# Designing a minibinder against a Deinococcus endonuclease

Target, an endonuclease from Deinococcus: MAISLHQVQRIKEAYAAGELDPGIAQSAGVSIATAKRYRQKLGLKTNSVTALRGEEGEQLVAEAARARGLSVVMRPTNNDKSDFVIQGQRVDVKATMQLADGSWRFRLPRERRSFYGGYTYPKDYAADCELVVLVALRAFGAPDFYLLPTHDLPLDVRIRAGGPYDVIRNDWSLLDMHLLALSA

Starting binder: MKDSEFIEEHVADLQWLLRIYKSLLREAQASGNATDAEIQRLKDKVALIKRVLARVTRAVEAKQ

Here is the predicted structure of the unmutated complex.
Amino acid sequence: MAISLHQVQRIKEAYAAGELDPGIAQSAGVSIATAKRYRQKLGLKTNSVTALRGEEGEQLVAEAARARGLSVVMRPTNNDKSDFVIQGQRVDVKATMQLADGSWRFRLPRERRSFYGGYTYPKDYAADCELVVLVALRAFGAPDFYLLPTHDLPLDVRIRAGGPYDVIRNDWSLLDMHLLALSA
Amino acid sequence: MKDSEFIEEHVADLQWLLRIYKSLLREAQASGNATDAEIQRLKDKVALIKRVLARVTRAVEAKQ
Repeated sequence: MAISLHQVQRIKEAYAAGELDPGIAQSAGVSIATAKRYRQKLGLKTNSVTALRGEEGEQLVAEAARARGLSVVMRPTNNDKSDFVIQGQRVDVKATMQLADGSWRFRLPRERRSFYGGYTYPKDYAADCELVVLVALRAFGAPDFYLLPTHDLPLDVRIRAGGPYDVIRNDWSLLDMHLLALSA
Repeated sequence: MKDSEFIEEHVADLQWLLRIYKSLLREAQASGNATDAEIQRLKDKVALIKRVLARVTRAVEAKQ
């Protein structure tokens, strides 16, 4: 559907103010679908922090692993996105931005919504991947990386400078070429 | 109050990390595939986690 120049300008202004597609739609007087379509036509990436952090986290992990000489491969799966594989091990990546109190919180949910039916079902990290890489993002400065085996993985991980996970901060040795694959 | 709950979570997290790294060390020593350097890195990590756990445990007890 064609929209007016005024509506296009309103989309640009709402996006620049940080609004998500529903808010852009309200500001410009268009449907959410139209707001999304025109945002994409304008080459504007969503302001959704969750979607951007997922992509950013994987890119950062790939860059960090390659800088250390590790192999990074995207491997196709049947109905899912490609597996993220480092040194032959399947890796899941979770990234979050530092909270106001200086910590990072990683929720490793038991349930996951079905792609097709809107249902949720438990996620079993040990069945899906051997490692989780937690990416602690900062507004200023380099991210930190925490490699966790998926066996007996806690459901909620909170990281703080000086906290218990400092002992593994930026320790990539679980992906070292000669270390054993993690198993039950 | 919230800080005391956070400190108690530190102990549980360190205990979990210690169990994981002890298991990795045991597997590396038994497999014959790990290099001496890889085994030493795991030994050093286990020792580090033990020291940090002891320090945090003493700090929790001192606040009782």

Every structure and outcome here is computed, not measured: where this document speaks of a binding effect, it reports a model's prediction.

## 1. Positions 13 and 27

Q: Asp13, in the binder's first helix, rests against the target's Pro164 and Tyr165 and hydrogen-bonds to Tyr165. Glu27, further along that helix, has no lasting contact. What do threonine in place of Asp13 and glutamine in place of Glu27 do?

A: Predicted affinity rises clearly, and both mutations enter the baseline. Thr13 keeps its place against Pro164 and Tyr165 without the listed hydrogen bond, while Gln27 still touches nothing steadily. Losing a negative charge beside nonpolar Pro164 may help, but the trial does not separate the two mutations.

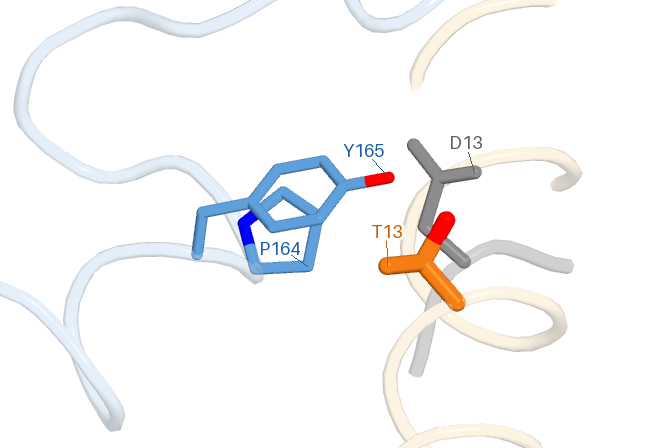
Threonine in place of Asp13, with the old side chain in gray, the new one in orange and the target's Pro164 and Tyr165 in blue. Here and below, any dashes link polar atoms that lie close in one sampled model; the description keeps to bonds found in a majority of the models.

## 2. Positions 10 and 16

Q: In helix 1, His10 lies on the target's Gly163 and Pro164, while Trp16 covers Leu148, Asp152, Leu153 and Pro154. What follows from arginine in place of His10 and phenylalanine in place of Trp16?

A: Almost nothing changes in predicted affinity, so the baseline stays. Arg10 keeps only Pro164, and Phe16 keeps only Asp152. The smaller ring reaches less of the target, yet the model charges no clear price for the pair.

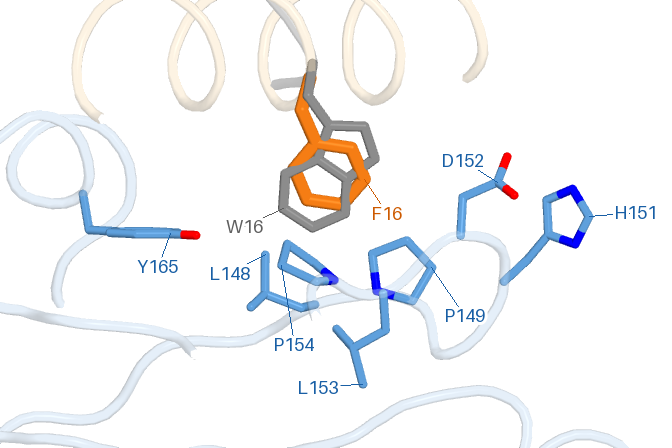
Phenylalanine in place of Trp16, near the target's Leu148, Asp152, Leu153 and Pro154.

## 3. Positions 38 and 41

Q: Helix 2 brings Glu38 against the target's Met177 and lets Arg41 form a salt bridge with Asp176. How does the binder respond to alanine in place of Glu38 and glycine in place of Arg41?

A: Predicted affinity holds about level, and the baseline is unchanged. Neither new residue makes a steady contact, and the binder's Leu14 and Val52 also lose the target's Val167. The likely reading is that the two original side chains contribute little in the model.

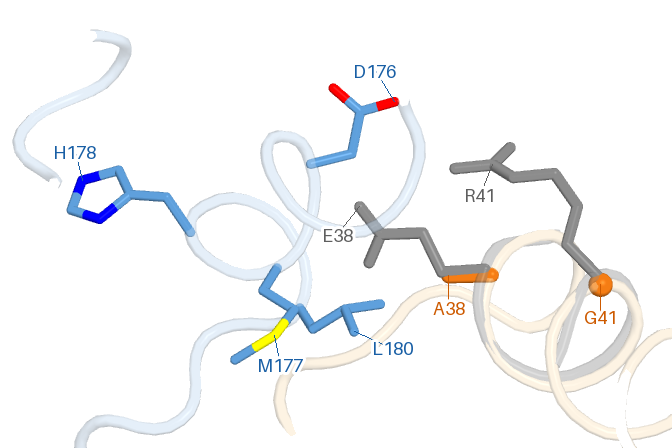
Alanine in place of Glu38 and glycine in place of Arg41, near the target's Asp176, Met177 and His178.

## 4. Positions 9, 14 and 24

Q: Three helix 1 residues change together. Glu9 only grazes the target's Arg158, Leu14 sits on Pro164 and Val167, and Leu24 meets Leu174. What comes of phenylalanine in place of Glu9, tyrosine in place of Leu14 and isoleucine in place of Leu24?

A: The fall in predicted affinity is steep, and the baseline stays. Phe9 still just grazes Arg158, Tyr14 keeps Pro164 but not Val167, and Ile24 shifts to Leu179. The binder's Ile49 and Val52 lose Val167 too. That shared loss of nonpolar contact may matter, though no single mutation can be blamed.

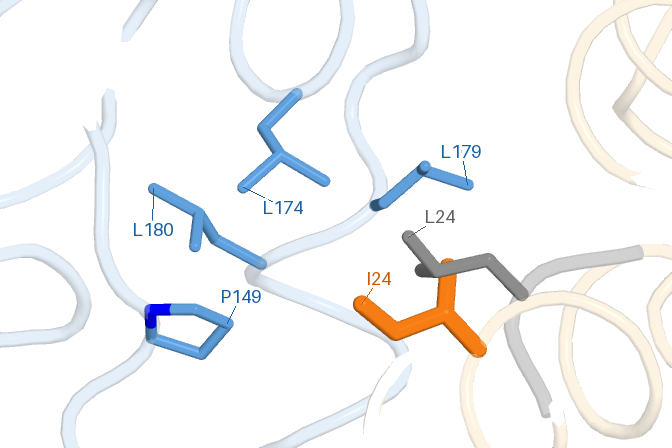
Isoleucine in place of Leu24, near the target's Leu174 and Leu179.

## 5. Positions 6, 16 and 38

Q: Phe6, near the start of helix 1, lies on the target's Arg160. Trp16 spans Leu148, Asp152, Leu153 and Pro154, and Glu38 in helix 2 touches Met177. What do arginine in place of Phe6, phenylalanine in place of Trp16 and aspartate in place of Glu38 bring?

A: This trio gives a clear rise in predicted affinity, and all three mutations join the baseline. Arg6 has no lasting contact, Phe16 keeps all but Leu148, and Asp38 stays on Met177. Leu17 gains the target's Tyr165 as Leu14 loses Val167. The contacts do not explain the gain, nor show which mutation drives it.

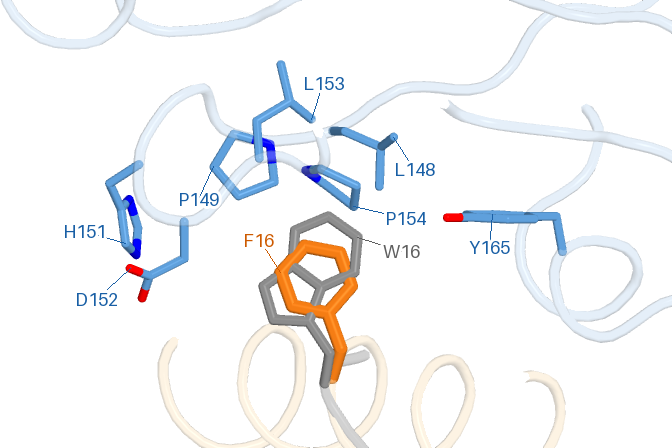
Phenylalanine in place of Trp16, near the target's Asp152, Leu153 and Pro154.

## 6. Positions 20 and 41

Q: Ile20 in helix 1 lies against the target's Pro149, and Arg41 in helix 2 pairs with Asp176 in a salt bridge. What happens with serine in place of Ile20 and leucine in place of Arg41?

A: Predicted affinity hardly moves, leaving the baseline as it is. Ser20 has only a faint touch on Pro149, and Leu41 an equally faint one on Ser173. Both original contacts appear dispensable in the model, at least when they are removed together.

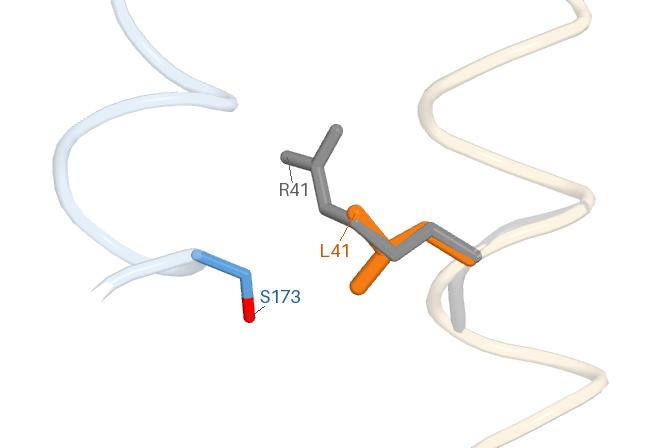
Leucine in place of Arg41, near the target's Ser173, with the old binder laid onto the new pose.

## 7. Positions 16, 17 and 42

Q: In helix 1, Phe16 meets the target's Asp152, Leu153 and Pro154, and Leu17 meets Tyr165 and Ile168. In helix 2, Leu42 sits on Met177. What is the effect of arginine in place of Phe16, tyrosine in place of Leu17 and glutamine in place of Leu42?

A: Predicted affinity drops sharply, and the baseline stays. The model no longer places the binder reliably, so no new contacts can be read. All three mutations add polarity where nonpolar side chains had met the target, which may be the trouble, but their shares remain unknown.

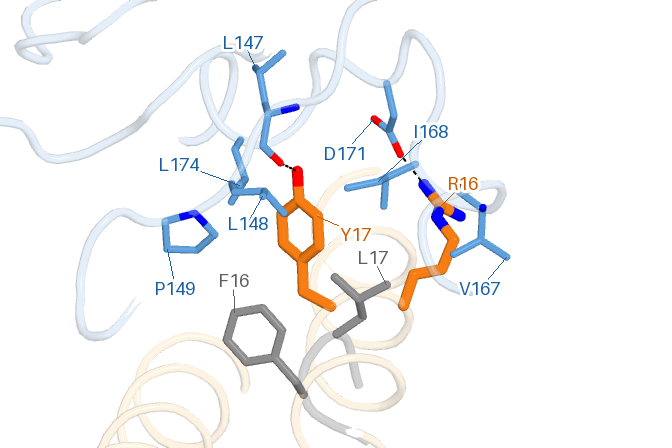
Arginine in place of Phe16 and tyrosine in place of Leu17, near the target's Leu148, Val167 and Ile168.

## 8. Positions 10 and 14

Q: One turn apart on helix 1, His10 rests on the target's Gly163 and Pro164, and Leu14 on Pro164. What do aspartate in place of His10 and alanine in place of Leu14 change?

A: Predicted affinity climbs clearly, and both mutations are carried forward in the baseline. Asp10 forms a salt bridge with the target's Arg160 and still touches Pro164, while Ala14 only brushes Pro164. Elsewhere, Val52 gains Pro164 and Arg41 trades Asp176 for Ser173. The pairing of opposite charges is a plausible help, though the smaller residue at 14 may share the credit.

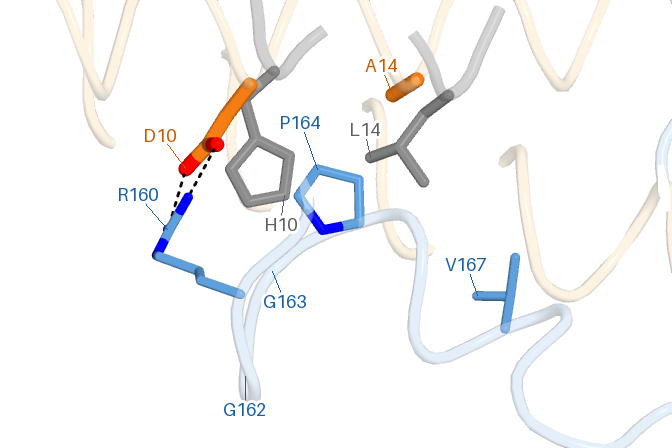
Aspartate in place of His10 and alanine in place of Leu14, near the target's Arg160, Gly163 and Pro164.

## 9. Positions 34, 35 and 45

Q: Ala34 and Thr35, in the loop between the helices, make no steady contact. Lys45 in helix 2 hydrogen-bonds to the backbone of the target's Val167 and forms a salt bridge with Asp171. How do tyrosine in place of Ala34, leucine in place of Thr35 and histidine in place of Lys45 fare?

A: There is little change in predicted affinity, and the baseline stands. Tyr34 reaches Met177, Leu179 and Leu182 and hydrogen-bonds to the backbone of Met177, while Leu35 finds nothing lasting. His45 keeps the Val167 bond and swaps the salt bridge for a hydrogen bond to Asp171. The added loop contacts bring no visible benefit.

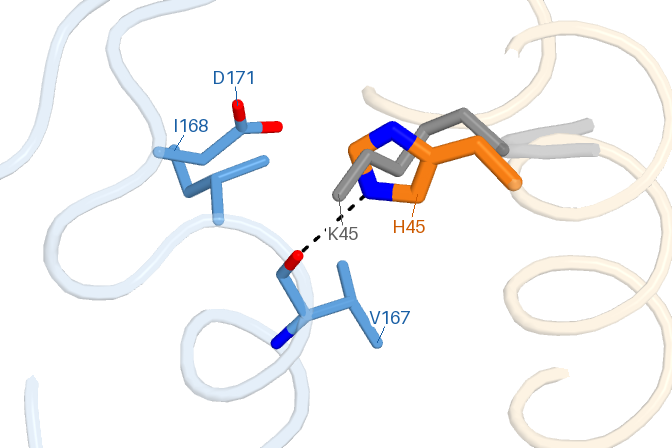
Histidine in place of Lys45, near the target's Val167, Ile168 and Asp171.

## 10. Positions 24, 34 and 45

Q: Leu24 in helix 1 lightly touches the target's Pro149 and Leu174, loop residue Ala34 touches nothing steadily, and Lys45 holds the Val167 backbone and Asp171. What results from tryptophan in place of Leu24, valine in place of Ala34 and arginine in place of Lys45?

A: Predicted affinity falls clearly, so the baseline stays. Yet Trp24 gains Ser173, Leu174 and Leu180, Val34 lightly meets Met177 and Leu179, and Arg45 preserves both polar links. The contacts do not explain the loss. The bulk of tryptophan is one possible cause, but the trial does not isolate it.

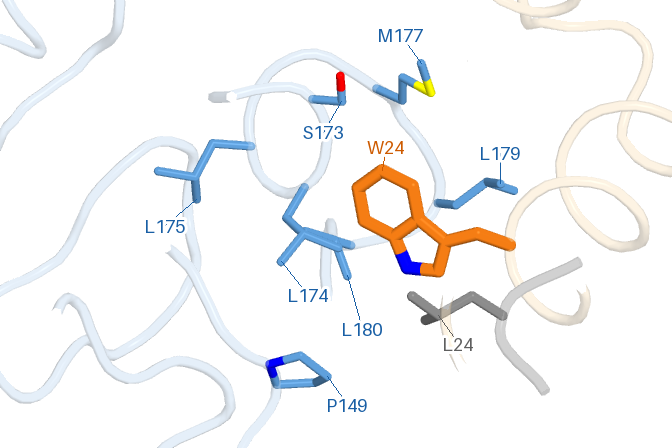
Tryptophan in place of Leu24, near the target's Ser173, Leu174 and Leu180.

## 11. Positions 33 and 41

Q: Asn33, in the loop, skims the target's His178, and Arg41 in helix 2 lies on Ser173. What do histidine in place of Asn33 and glutamate in place of Arg41 do?

A: Predicted affinity stays about where it was, as does the baseline. His33 moves onto Ala181, and Glu41 sits near the target's Asp171, a negative charge facing another. That should be unfavorable, but any cost is too small to show here, or is offset.

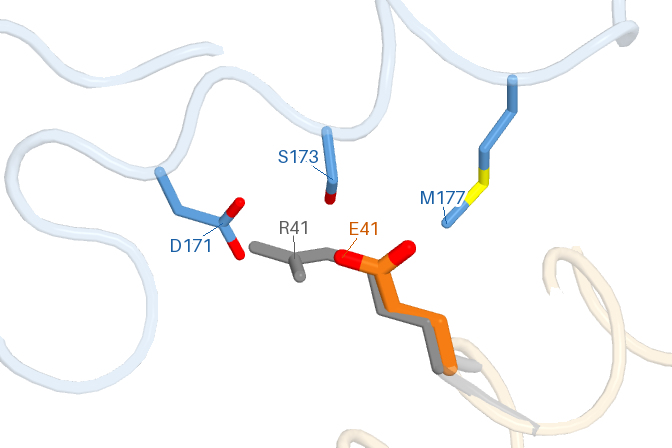
Glutamate in place of Arg41, near the target's Asp171 and Ser173.

## 12. Positions 31 and 38

Q: Ser31, in the loop, has no lasting contact, and Asp38 in helix 2 touches the target's Met177. What follows from leucine in place of Ser31 and tryptophan in place of Asp38?

A: No real shift in predicted affinity appears, and the baseline is kept. Leu31 remains without a partner. Trp38 spreads over Ser173, Leu174 and Met177, but the binder's Leu42 loses Met177. The new contact may simply replace the old one.

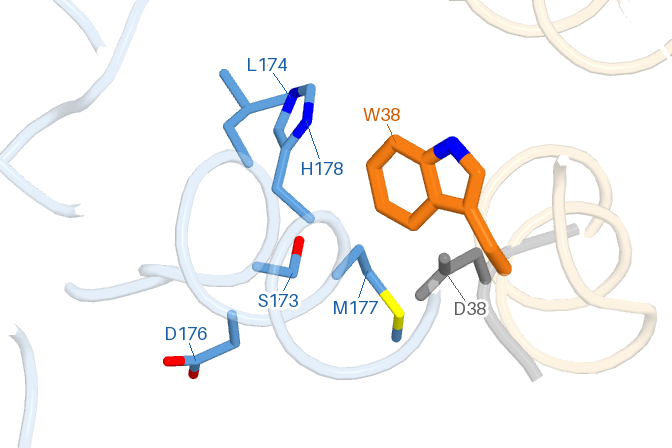
Tryptophan in place of Asp38, near the target's Ser173, Leu174 and Met177.

## 13. Positions 20 and 28

Q: Both residues belong to helix 1: Ile20 rests on the target's Pro149, and Ala28 meets nothing steadily. What is the result of valine in place of Ile20 and valine in place of Ala28?

A: Predicted affinity is essentially flat, and the baseline remains. Val20 keeps Pro149 and adds Leu174, while Val28 reaches Met177 and Ala181. Valine is nonpolar like isoleucine, which probably explains why position 20 accepts it. The extra contacts do not translate into a gain.

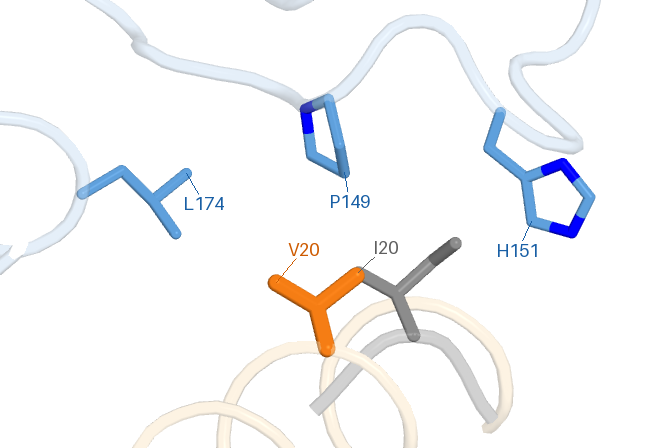
Valine in place of Ile20, near the target's Pro149 and Leu174.

## 14. Positions 6 and 10

Q: Arg6 lies against the target's Arg160 despite their like charges, and Asp10 forms a salt bridge with that same arginine while touching Pro164. What do phenylalanine in place of Arg6 and histidine in place of Asp10, both starting residues, do?

A: Predicted affinity barely changes, and the baseline holds. Phe6 stays on Arg160 and His10 on Pro164. The binder's Glu9 now forms a salt bridge with Arg160, which may make up for the one Asp10 gave.

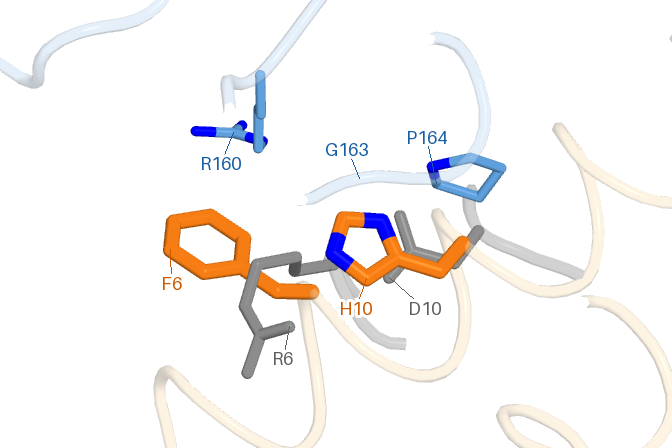
Phenylalanine in place of Arg6 and histidine in place of Asp10, near the target's Arg160 and Pro164.

## 15. Positions 6, 16 and 38

Q: Arg6 lies on the target's Arg160, Phe16 on Leu153 and Pro154, and Asp38 on Met177. How does the design take phenylalanine in place of Arg6, arginine in place of Phe16 and glutamate in place of Asp38?

A: It takes them with about the same predicted affinity, and the baseline stays. Phe6 is only loosely placed near Arg160. Arg16 keeps Pro154 and hydrogen-bonds to the backbone of Asp152, and Glu38 adds hydrogen bonds to His178 and its backbone. These polar links may offset the lost aromatic contact.

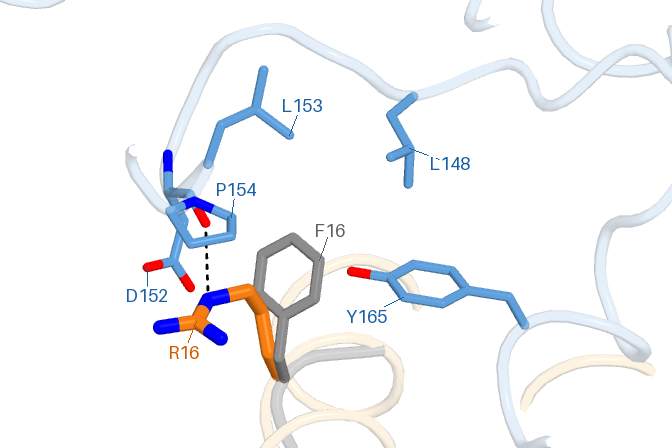
Arginine in place of Phe16, near the target's Asp152, Leu153 and Pro154.

## 16. Positions 24, 28 and 33

Q: Leu24 lightly touches the target's Pro149 and Leu174, Ala28 has no steady partner, and loop residue Asn33 skims His178. What comes from methionine in place of Leu24, asparagine in place of Ala28 and aspartate in place of Asn33?

A: Predicted affinity is nearly unchanged, and so is the baseline. Met24 settles on Leu174, Asn28 hydrogen-bonds to the backbone of His178, and Asp33 rests on His178. Methionine is nonpolar like leucine, a likely reason it is tolerated.

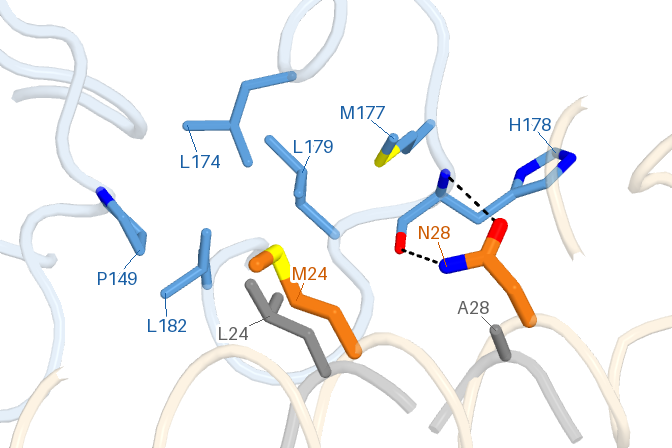
Methionine in place of Leu24 and asparagine in place of Ala28, near the target's Leu174 and His178.

## 17. Positions 13, 17 and 27

Q: Thr13 sits on the target's Pro164 and Tyr165, Leu17 on Tyr165, and Gln27 lightly on Leu182. What do aspartate in place of Thr13, phenylalanine in place of Leu17 and lysine in place of Gln27 do?

A: Predicted affinity falls clearly, and the baseline stays. Asp13 holds the same two residues, Phe17 spreads across Pro164, Tyr165, Val167 and Ile168, and Lys27 loses its light touch. More contact does not mean a better prediction here. The returning charge at 13 or the larger ring at 17 may be at fault, but they are not separated.

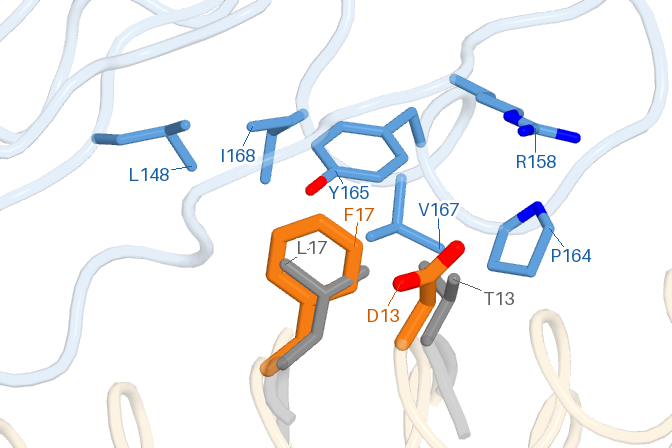
Aspartate in place of Thr13 and phenylalanine in place of Leu17, near the target's Pro164, Tyr165, Val167 and Ile168.

## The best design

The baseline set in trial 8 is the overall best, with a predicted affinity far above that of the starting binder. It carries Arg6, Asp10, Thr13, Ala14, Phe16, Gln27 and Asp38.

Final binder: MKDSERIEEDVATAQFLLRIYKSLLRQAQASGNATDADIQRLKDKVALIKRVLARVTRAVEAKQ

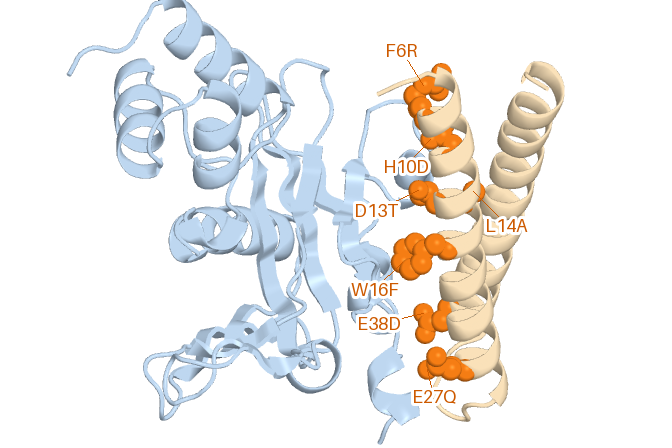
The whole final complex, with the target in pale blue, the binder in pale orange and the side chains that differ from the start as orange spheres.

## What this target wants from a binder

Q: Which positions carry the interface, and what does each need?

A: The predictions favor a nonpolar strip along helix 1, facing the target's Pro149, Leu153, Pro154, Pro164 and Tyr165. Leucine is the safest choice at 17, since tyrosine and phenylalanine both appear in trials that fall. At 13, threonine is favored over aspartate in two trials, always with companions. At 14, alanine belongs to a gaining pair and tyrosine to a losing trio, which hints at a preference for small residues. Phenylalanine suits 16, although arginine is tolerated there once.

In helix 2, Lys45 links to the Val167 backbone and Asp171; histidine keeps similar links without clear loss. Leu42 meets Met177, and its one replacement, glutamine, is part of a sharp fall. Leu48 and Val52 also offer nonpolar contact, but are never mutated.

Q: Where is there freedom, and what is best avoided?

A: Position 10 can place an acid beside Arg160, but histidine does about as well when Phe6 returns with it. Positions 6, 20, 38 and 41 accept varied side chains with little predicted change. At 24, leucine or methionine looks safer than isoleucine or tryptophan, whose trials both fall. The predictions advise against adding polar groups across the nonpolar strip all at once, and against adding bulk merely to gain contacts. Because most mutations come in groups, these are leanings, not proofs.